# Tuning an antibody against an FTP domain-containing protein

The surface covered by this antibody Fv had two parts: a leucine-rich stretch near the target's N-terminus, and a patch of β-strands bordered by polar loops. The target was an FTP domain-containing protein from a Verrucomicrobiota bacterium, possibly just one domain of it.

Target sequence: MFTYRVMQCLLRPLCCAALLVGAYSAQASDIRQFSLKTTENLGRELYEQTQRAATLSEPQRRAKRAAMTALPQLEKHGYRFIVLNDPERKGYLVYALATTRDPRDVVIGLHYRVSVSADGKVERVDPLARSAGVISGNGSDLPRGTNRAGFYSTCMVSTRPTETFVYLTLLHNQPCAVATSDGTIWFIEKGKITKDGKASSAR

Starting antibody: VH: QVQLVESGGGLIQPGGSLRLSCAVSGFTGRRPNMTWVRQAPGKGLEWVSVIIFGIETRYADSVVGRFTISRDNSKNTLYLQMNSLRAEDTAVYYCASSYMHLPGGTIDLYWGQGTLVTVSS VL: DIQMTQSPSTLSASVGDRVTITCRASQSISNYLAWYQQKPGKAPKLLIYDASSLQSGVPSRFSGSGSGTEFTLTISSLQPDDFATYYCQQYAGNTPYTFGQGTKVDIK

The two are predicted to dock like this:
């Protein structure tokens, strides 16, 4: 059994928004970022590999072992490993995806992506969230009068959604809204990312 | 400028149904949080319902099971379907729209003028 | 549910007076409290959010304070435009959001 922090909404008068604690910065991304199209493709590949186990080649097994050595000590029963080809370089992306025992839980984090070169050297480790987070699939803790047909969260490690949010919308067949570190709101539905527009600004 | 205009209020008997509309103008490409707040004659404000990003809806205990909030993004219109109306539902109904600006967390909050619903036998 | 109780229900004051309105929550709401002003026949206007943050365009004579269960709206020097009804509103609970019953500020 694993203990995870519950994500908190940042509340405002007559609204409830994604958790936006502390990250009001024009700072560059903390992690390696991909184009929106690549992010959608990677998220779909992650989803597909959870549906059908892939047989790893020897180079892929080597990449996985290297990534596991470079990661912090993980709870041994709480992570699923997936190896994808790196879309930008020769090499591999090794994902450590956090899980729970309840398949209805939306596990926001803490996930990891490790970039590994073609010859099996770790090039970087990207935590895909700043902390662990689970949105319970139980629903029994929802306030009376609440109907939830999706989820929302922050993504404070980047200025665009990570592929793990794309993966989660496919896995749970639910849309999501994501607030990134630059304050942009993104919508993801059926694996497609769209950016929230801006209100018209008159001088 | 952002403007919100309610319509659909009127006189209805207890047990009846009514649908309120809130037409929104002056937004481009945004999905604001949208809310209904009501005020009985001579009384205070009461929150009724909210729709958040089109993903989540919430209702006050006094209306849960009877009222349904929805939004048609193609028409930029918020709706409140009110069923099984009671005398205590008599009120001016306001729609409101809120945006949170990031960073900083400041809020734009816009209100309509209200539409009166009278439930009387 | 979180109950919001305002005091006083009504007060009479003169231009230039310092006016204080209090709001009590039935359980802790941290700083998730807003203050609104409403004039007859008009929609409410947001004055203060997060207990003490002044909304853009609101005169600096308005201020808010408090956290937890006790909150105060202060008008440092009452102006003619300030005769209205004031509501506090909590937004700490997931549902429902609740308003206080209101405080009417009348001209003396």
């Amino acid at each position: 059994m694993f203990t995870y922090r519950v994500m908190q909404c940042l509340l405002r008068p007559l609204c409830c928004a994604a958790l936006l604690v502390g990250a009001y910065s024009a700072q560059a991304s903390d992690i390696r970022q991909f184009s929106l199209k690549t992010t959608e493709n990677l998220g779909r590949e992650l989803y597909e590999q959870t549906q059908r186990a892939a047989t790893l080649s020897e180079p892929q097994r080597r990449a996985k072992r290297a990534a596991m050595t470079a990661l912090p000590q993980l709870e041994k029963h709480g992570y699923r490993f997936i190896v994808l080809n790196d879309p930008e370089r020769k090499g591999y992306l090794v994902y450590a995806l956090a899980t729970t025992r309840d398949p209805r839980d939306v596990v926001i984090g803490l996930h990891y992506r490790v970039s590994v070169s073609a010859d099996g050297k770790v090039e970087r480790v990207d935590p895909l969230a700043r902390s662990a987070g689970v949105i319970s699939g139980n629903g029994s803790d929802l306030p009376r009068g609440t109907n939830r047909a999706g989820f929302y969260s922050t993504c404070m490690v980047s200025t665009r959604p990570t592929e793990t949010f794309v993966y989660l919308t496919l896995l749970h067949n639910q849309p999501c809204a994501v607030a990134t570190s630059d304050g942009t709101i993104w919508f993801i539905e059926k694996g497609k990312i769209t950016k929230d527009g801006k209100a018209s600004s008159a001088r | 400028q952002v403007q919100l205009v309610e319509s659909g209020g009127g006189l209805i008997q207890p047990g009846g149904s009514l649908r309120l509309s809130c037409a929104v103008s002056g937004f481009t490409g945004r999905r604001p949080n949208m809310t209904w707040v009501r005020q009985a004659p001579g009384k205070g404000l009461e929150w009724v319902s909210v729709i958040i990003f089109g993903i989540e809806t919430r209702y006050a205990d006094s209306v849960v099971g009877r009222f349904t909030i929805s939004r048609d993004n193609s028409k930029n219109t918020l709706y409140l379907q009110m069923n099984s109306l009671r005398a205590e539902d008599t009120a001016v109904y306001y729609c409101a729209s809120s945006y949170m600006h990031l960073p900083g967390g400041t809020i734009d909050l816009y209100w309509g003028q209200g539409t009166l619903v009278t439930v009387s036998s | 549910d979180i109950q919001m109780t305002q005091s006083p229900s009504t007060l009479s004051a003169s231009v230039g007076d310092r006016v204080t309105i209090t709001c009590r929550a039935s359980q802790s709401i941290s700083n998730y409290l807003a203050w609104y002003q409403q004039k007859p026949g008009k929609a409410p206007k947001l004055l203060i959010y997060d207990a003490s943050s002044l909304q853009s365009g609101v005169p600096s004579r308005f201020s808010g304070s408090g956290s937890g269960t006790e909150f105060t709206l202060t008008i440092s020097s009452l102006q003619p435009d300030d005769f209205a009804t004031y509501y506090c509103q909590q937004y700490a609970g997931n549902t429902p959001y609740t308003f206080g019953q209101g405080t009417k500020v009348d001209i003396k």

All structures and outcomes here came from computation, and none was measured. H: and L: mark the antibody's heavy and light chains, and unprefixed residues belong to the target. Numbering runs sequentially along each chain. Each mutant was compared with the working design, meaning the best one up to that point.

## 1. H:N33Y + H:R58Y + L:Y91L

H:Asn33 in CDR-H1 lay against Cys15, H:Arg58 in CDR-H2 against Thr146, and L:Tyr91 in CDR-L3 across Leu11, Arg12 and Pro13. Predicted affinity was far lower, and the starting antibody remained the working design. The mutant could not be placed reliably on the target, so no contacts were available to explain the loss.

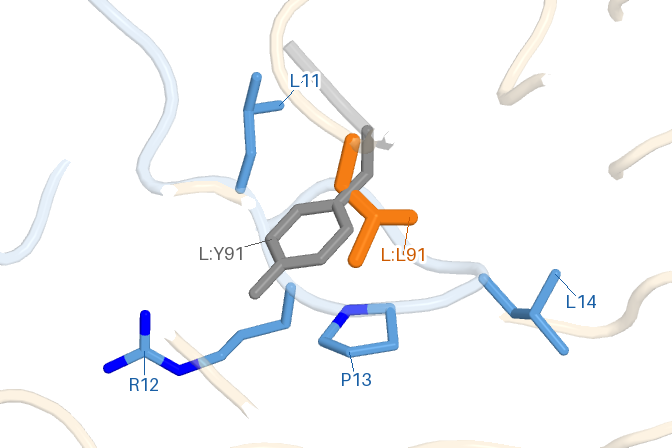
L:Y91L near Leu11, Arg12 and Pro13, overlaid on the earlier pose, with the old side chain gray, the new one orange and target residues blue. Throughout, dashed lines are the polar contacts of just the one model drawn; the text follows the consensus of the predictions, so the two can differ.

## 2. H:G29L + H:M100I

H:Gly29 in CDR-H1 grazed Asp196 and Gly197, while H:Met100 in CDR-H3 rested on Leu10 and Ala17. The pair was expected to hurt badly and was dropped. Again the binding pose was uncertain. Branched isoleucine may have fitted poorly where flexible methionine had been, but the glycine change could equally have been responsible.

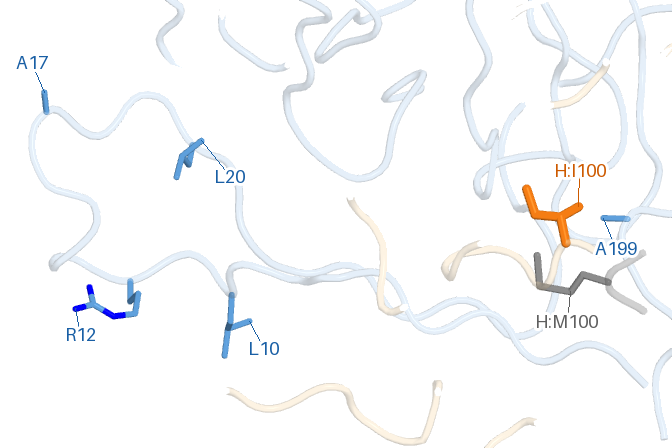
H:M100I with Leu10, Arg12 and Ala17.

## 3. H:G29Y + H:R30K + H:I55L

Next to H:Gly29, H:Arg30 formed a salt bridge with Asp196 and touched Gly197. H:Ile55 in CDR-H2 hydrogen-bonded to the Ala149 backbone and contacted Gly150, Phe151, Tyr152 and Pro175. This mutant brought a predicted gain and became the working design.

H:Tyr29 now lay on Asp196 and Gly197, and H:Lys30 traded the salt bridge for backbone hydrogen bonds to Asp196. H:Leu55 added a backbone bond to Gly150 and reached Cys176, Ala177 and Phe187, taking over the last from H:Phe53. Fuller nonpolar packing and backbone pairing probably both contributed, though no substitution was isolated.

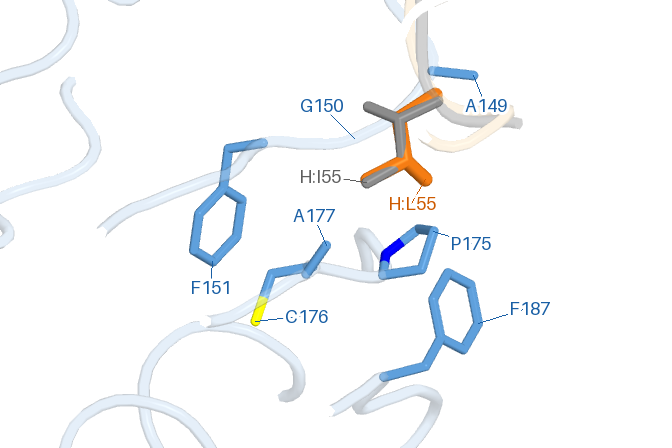
H:I55L among Ala149, Gly150, Pro175, Cys176, Ala177 and Phe187.

## 4. H:L102P + H:L109Q

In CDR-H3, H:Leu102 made a backbone hydrogen bond with Gly183, and H:Leu109 had no persistent target contact. The substitutions were computed to be favorable, and both were carried forward.

H:Pro102 gave up that bond and nestled against Met156 and Gly183, while H:Gln109 only skimmed Pro13 and Leu14. Elsewhere, H:Tyr29 reached Ile185 and H:Val64 met Arg144. Proline may have stiffened the loop in a shape suited to this surface.

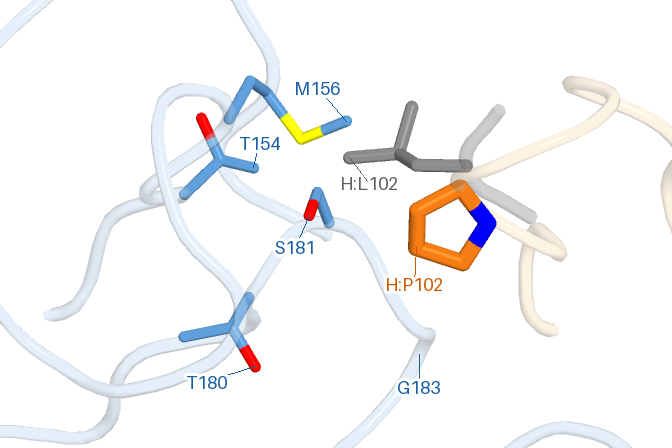
H:L102P beside Thr154, Met156 and Gly183.

## 5. H:T28G + H:Y29F + L:N94T

H:Thr28 hydrogen-bonded to the Lys198 backbone, H:Tyr29 covered Ile185 and Gly197 through Ala199, and L:Asn94 in CDR-L3 touched Pro143. Predicted affinity fell, so the working design stood.

L:Thr94 still met Pro143, but H:Gly28 lost contact and H:Phe29 no longer reached Ile185. The antibody shifted, breaking a backbone bond from H:Lys30 and a salt bridge from H:Arg31, both to Asp196. A looser CDR-H1 was the likely cause.

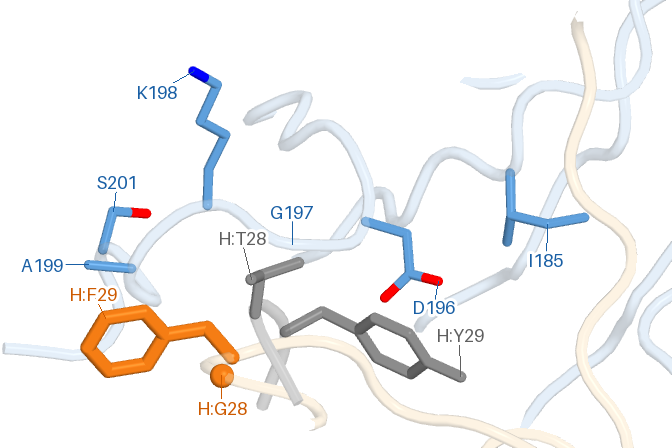
H:T28G + H:Y29F near Ile185 and the Asp196–Ala199 stretch.

## 6. L:Y32S + L:Y91H

L:Tyr32 in CDR-L1 had no stable contact at this stage, and L:Tyr91 leaned on Arg12 and Pro13. Predicted affinity was essentially unchanged, and the mutant was not adopted. In a shifted pose, L:Ser32 stayed clear of the target and L:His91 kept only Pro13. Histidine's flat ring may have stood in adequately for tyrosine's.

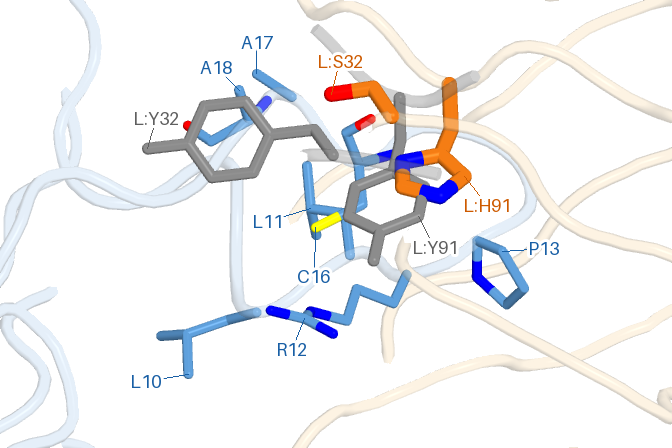
L:Y32S + L:Y91H near Arg12, Pro13 and Ala17.

## 7. H:T57E + H:R58Y + L:Y91N

H:Thr57 in CDR-H2 paired its backbone with Asn147, H:Arg58 sat near the like-charged Arg148, and L:Tyr91 contacted Arg12 and Pro13. The result was a large predicted loss, and the mutant was discarded. No dependable pose emerged. As in the first mutant, H:R58Y came with removal of the L:Tyr91 ring, so their effects could not be separated.

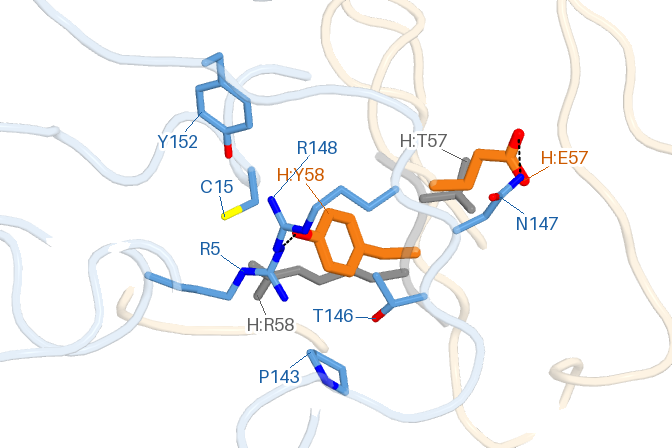
H:T57E + H:R58Y near Thr146, Asn147 and Arg148.

## 8. H:H101N + L:Y97F

H:His101 in CDR-H3 rested on Ser200, while L:Tyr97 in CDR-L3 contacted Leu14 and hydrogen-bonded to the Cys15 backbone. These substitutions were expected to enhance affinity, and the mutant became the working design.

Both new residues made only glancing contacts: H:Asn101 with Ala199, Ser201 and Ala202, and L:Phe97 with Leu14. As the antibody resettled, however, H:Leu55 recovered its backbone bond to Gly150, H:Tyr99 met Ile185 and H:Pro102 met Thr154. The benefit was probably indirect, with smaller side chains letting the heavy chain sit better on the strands.

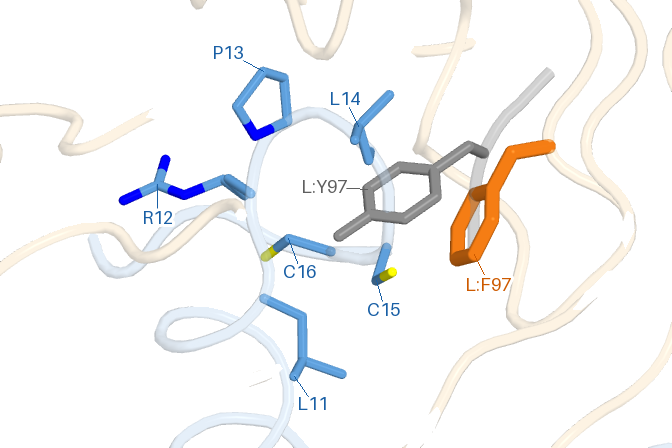
L:Y97F beside Leu14 and Cys15.

## 9. H:F53M + H:D108N

H:Phe53 in CDR-H2 packed among Leu10, Tyr152, Ala177 and Ile185, and H:Asp108 in CDR-H3 hydrogen-bonded to Ser201. Predicted affinity dropped sharply, and neither change was kept.

H:Met53 retained only Tyr152 and Ala177, H:Asn108 lost its partner, and the three indirect gains of the previous mutant disappeared. A broad ring may be needed to bridge the N-terminal stretch and the strands.

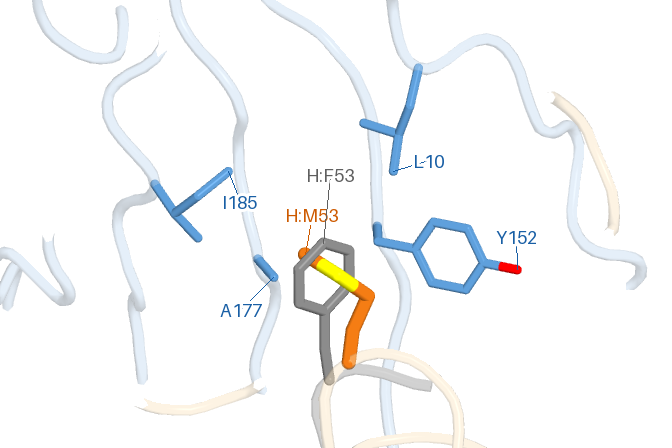
H:F53M with Leu10, Tyr152, Ala177 and Ile185.

## 10. H:N33F + L:D50G + L:G93L

H:Asn33 brushed Leu10 and Leu11, L:Asp50 in CDR-L2 formed a salt bridge with Arg12, and L:Gly93 in CDR-L3 had no regular contact. This combination was computed to be strongly unfavorable and was set aside.

L:Leu93 found Leu14, but H:Phe33 and L:Gly50 did not engage the target, and H:Thr28 let go of Lys198. The new hydrophobic contact apparently could not repay the lost salt bridge and altered pose.

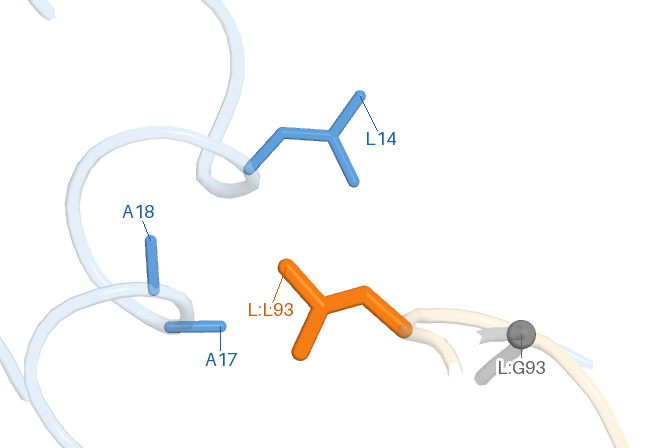
L:G93L near Leu14, Ala17 and Ala18, with the earlier antibody overlaid on the new pose.

## 11. H:T28W + H:F53I + L:D50N

H:Thr28 made two hydrogen bonds to the Lys198 backbone, H:Phe53 occupied its hydrophobic site, and L:Asp50 paired with Arg12. Together the changes were expected to reduce affinity greatly, and the working design stayed.

H:Trp28 merely skimmed Lys198 and Ala199. H:Ile53, like methionine before it, missed Leu10 and Ile185, and neutral L:Asn50 left Arg12 for a faint contact with Val21. Any of these weakened anchors could have mattered.

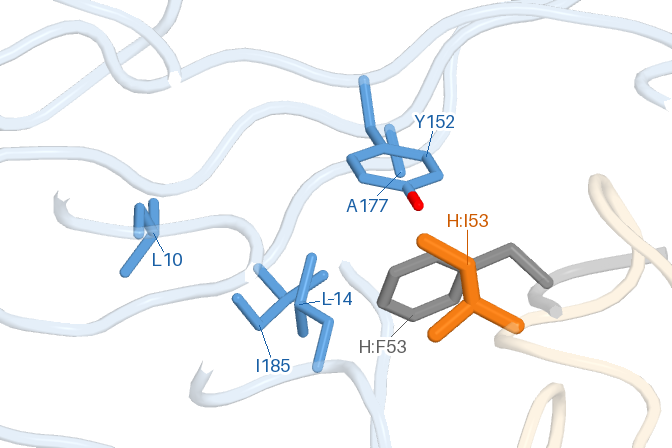
H:F53I with Leu10, Tyr152, Ala177 and Ile185.

## 12. H:K30H + L:Y91I

H:Lys30 lay along Asp196, pairing with its backbone, and L:Tyr91 covered Arg12 and Pro13. A heavy predicted loss ruled this mutant out.

H:His30 bonded to Asp196 and Gly197, but neighboring H:Arg31 lost its salt bridge to Asp196. L:Ile91 held only Arg12. Both the lost charge pair and the missing ring against Pro13 were plausible causes.

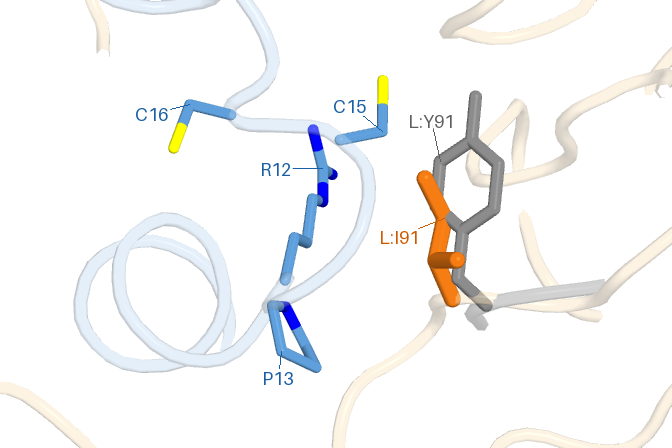
L:Y91I beside Arg12 and Pro13.

## 13. H:M100L + L:G93R

H:Met100 by now packed against Arg12, while L:Gly93 remained free of the target. The pair was expected to hurt and was not retained.

H:Leu100 scarcely reached Arg12, L:Arg93 found no partner, and H:Pro102 slid from Thr154 and Ala179 toward Gly183. Methionine's unbranched chain may follow the arginine better than either branched replacement tried.

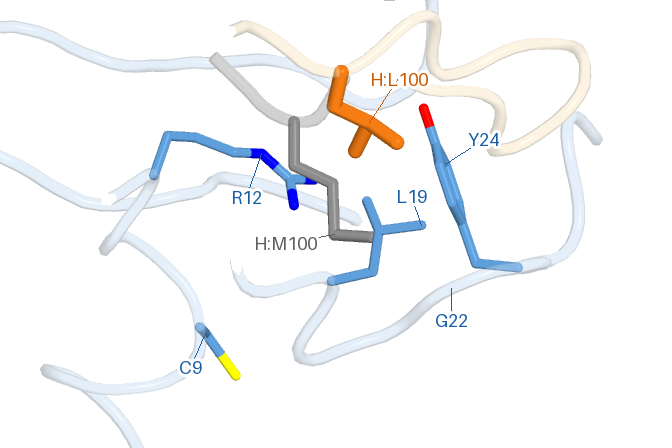
H:M100L near Cys9, Arg12 and Leu19.

## 14. L:Y32R + L:Y91G

L:Tyr32 now touched Ala17, alongside L:Tyr91 on Arg12 and Pro13. Predicted affinity was much lower, leaving the working design in place.

L:Arg32 contacted Arg12, Ala18 and Leu19, but put positive charge next to Arg12, while L:Gly91 lost contact altogether. Repulsion and lost packing probably combined.

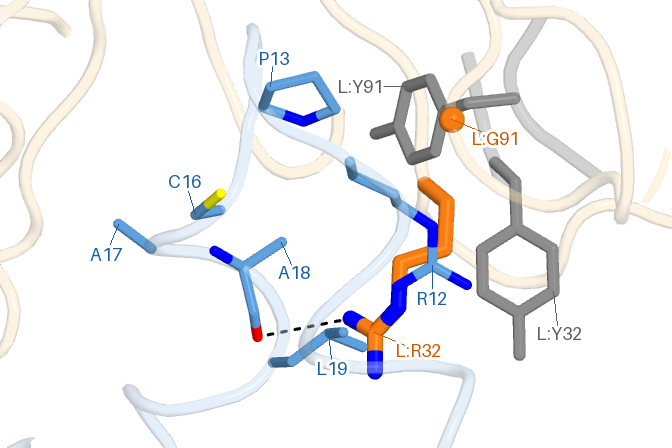
L:Y32R + L:Y91G around Arg12, Pro13, Ala18 and Leu19.

## 15. H:Y29W + L:T95D

H:Tyr29 spanned Ile185 and Gly197 through Ala199, and L:Thr95 in CDR-L3 sat on Pro143. The substitutions were computed to be highly unfavorable and were dropped.

H:Trp29 came away from the target, and the flanking H:Thr28 and H:Lys30 lost backbone bonds to Lys198 and Asp196. L:Asp95 hardly met Pro143. Tryptophan may have been too bulky to let CDR-H1 lie flat.

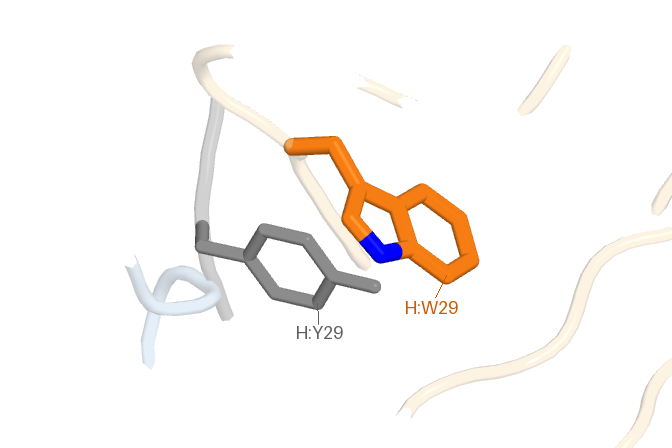
H:Y29W, with the earlier antibody overlaid on the new pose and no target residue close enough to draw.

## 16. H:N101H + H:G104V + H:D108P

Within CDR-H3, H:Asn101 skimmed Ala199, Ser201 and Ala202, H:Gly104 grazed Tyr24, and H:Asp108 bonded to Ser201. The mutant was expected to reduce affinity severely and was not kept.

The restored H:His101 only brushed Pro13, H:Val104 and H:Pro108 made no lasting contacts, and H:Tyr99 left Ile185 and Ala199. Removing a glycine and adding a proline may have distorted the loop.

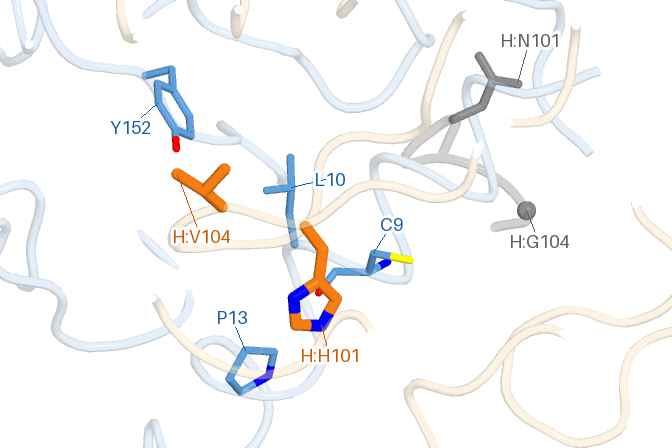
H:N101H + H:G104V near Leu10, Pro13 and Tyr152, with the earlier antibody overlaid on the new pose.

## 17. H:K30Y + H:S98F

H:Lys30 paired with Asp196, and H:Ser98 in CDR-H3 hydrogen-bonded to the Arg12 backbone. These changes produced a steep predicted loss and were rejected.

H:Tyr30 kept a backbone bond to Asp196, but H:Phe98, lacking a hydroxyl, lost Arg12. H:Tyr29 gained bonds to Lys198 and Ala199 as H:Thr28 lost its own to Lys198. The two rings probably displaced the antibody from a better fit.

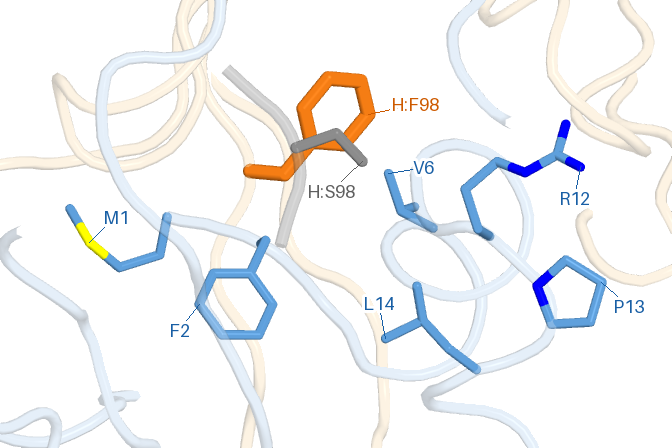
H:S98F near Arg12, Pro13 and Leu14.

## The resulting design

The best design was mutant 8, carrying H:G29Y + H:R30K + H:I55L + H:H101N + H:L102P + H:L109Q + L:Y97F. Its predicted affinity was far higher than the starting antibody's, and its interface was modelled with confidence.

Final antibody: VH: QVQLVESGGGLIQPGGSLRLSCAVSGFTYKRPNMTWVRQAPGKGLEWVSVIIFGLETRYADSVVGRFTISRDNSKNTLYLQMNSLRAEDTAVYYCASSYMNPPGGTIDQYWGQGTLVTVSS VL: DIQMTQSPSTLSASVGDRVTITCRASQSISNYLAWYQQKPGKAPKLLIYDASSLQSGVPSRFSGSGSGTEFTLTISSLQPDDFATYYCQQYAGNTPFTFGQGTKVDIK

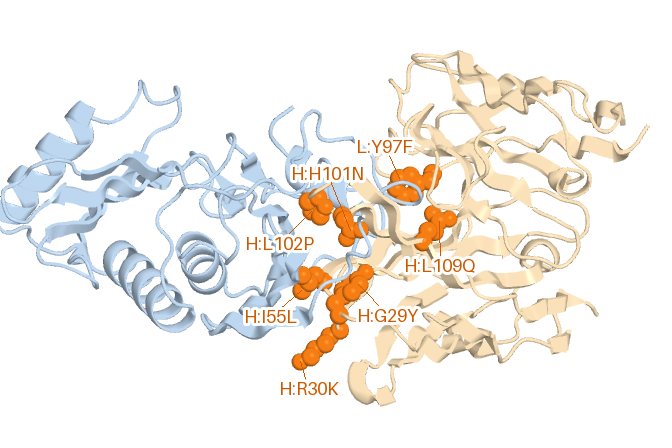
The final complex, with the target pale blue, the antibody pale orange and side chains that differ from the start as orange spheres.

## What this target wanted

Because substitutions always came in groups, these preferences are inferences. Along Asp196 to Ala199, the predictions favored a closely fitted CDR-H1: H:Thr28 and H:Lys30 for backbone pairing, H:Tyr29 for packing and H:Arg31 for the salt bridge. On the strands they favored nonpolar residues, namely aromatic H:Phe53 and H:Tyr99, aliphatic H:Leu55 and compact H:Pro102. H:Glu56 paired with Arg148 and H:Asp108 with Ser201, beside a small, polar H:Asn101.

Around Arg12 and Pro13, the predictions favored acidic L:Asp50, the hydroxyl of H:Ser98, flexible H:Met100 and a ring at L:Tyr91, where only the histidine mutant held level. They disfavored mutants that put tryptophan in CDR-H1, removed the H:Phe53 ring, neutralized L:Asp50, placed positive charge beside Arg12, or crowded CDR-H3 with bulkier side chains.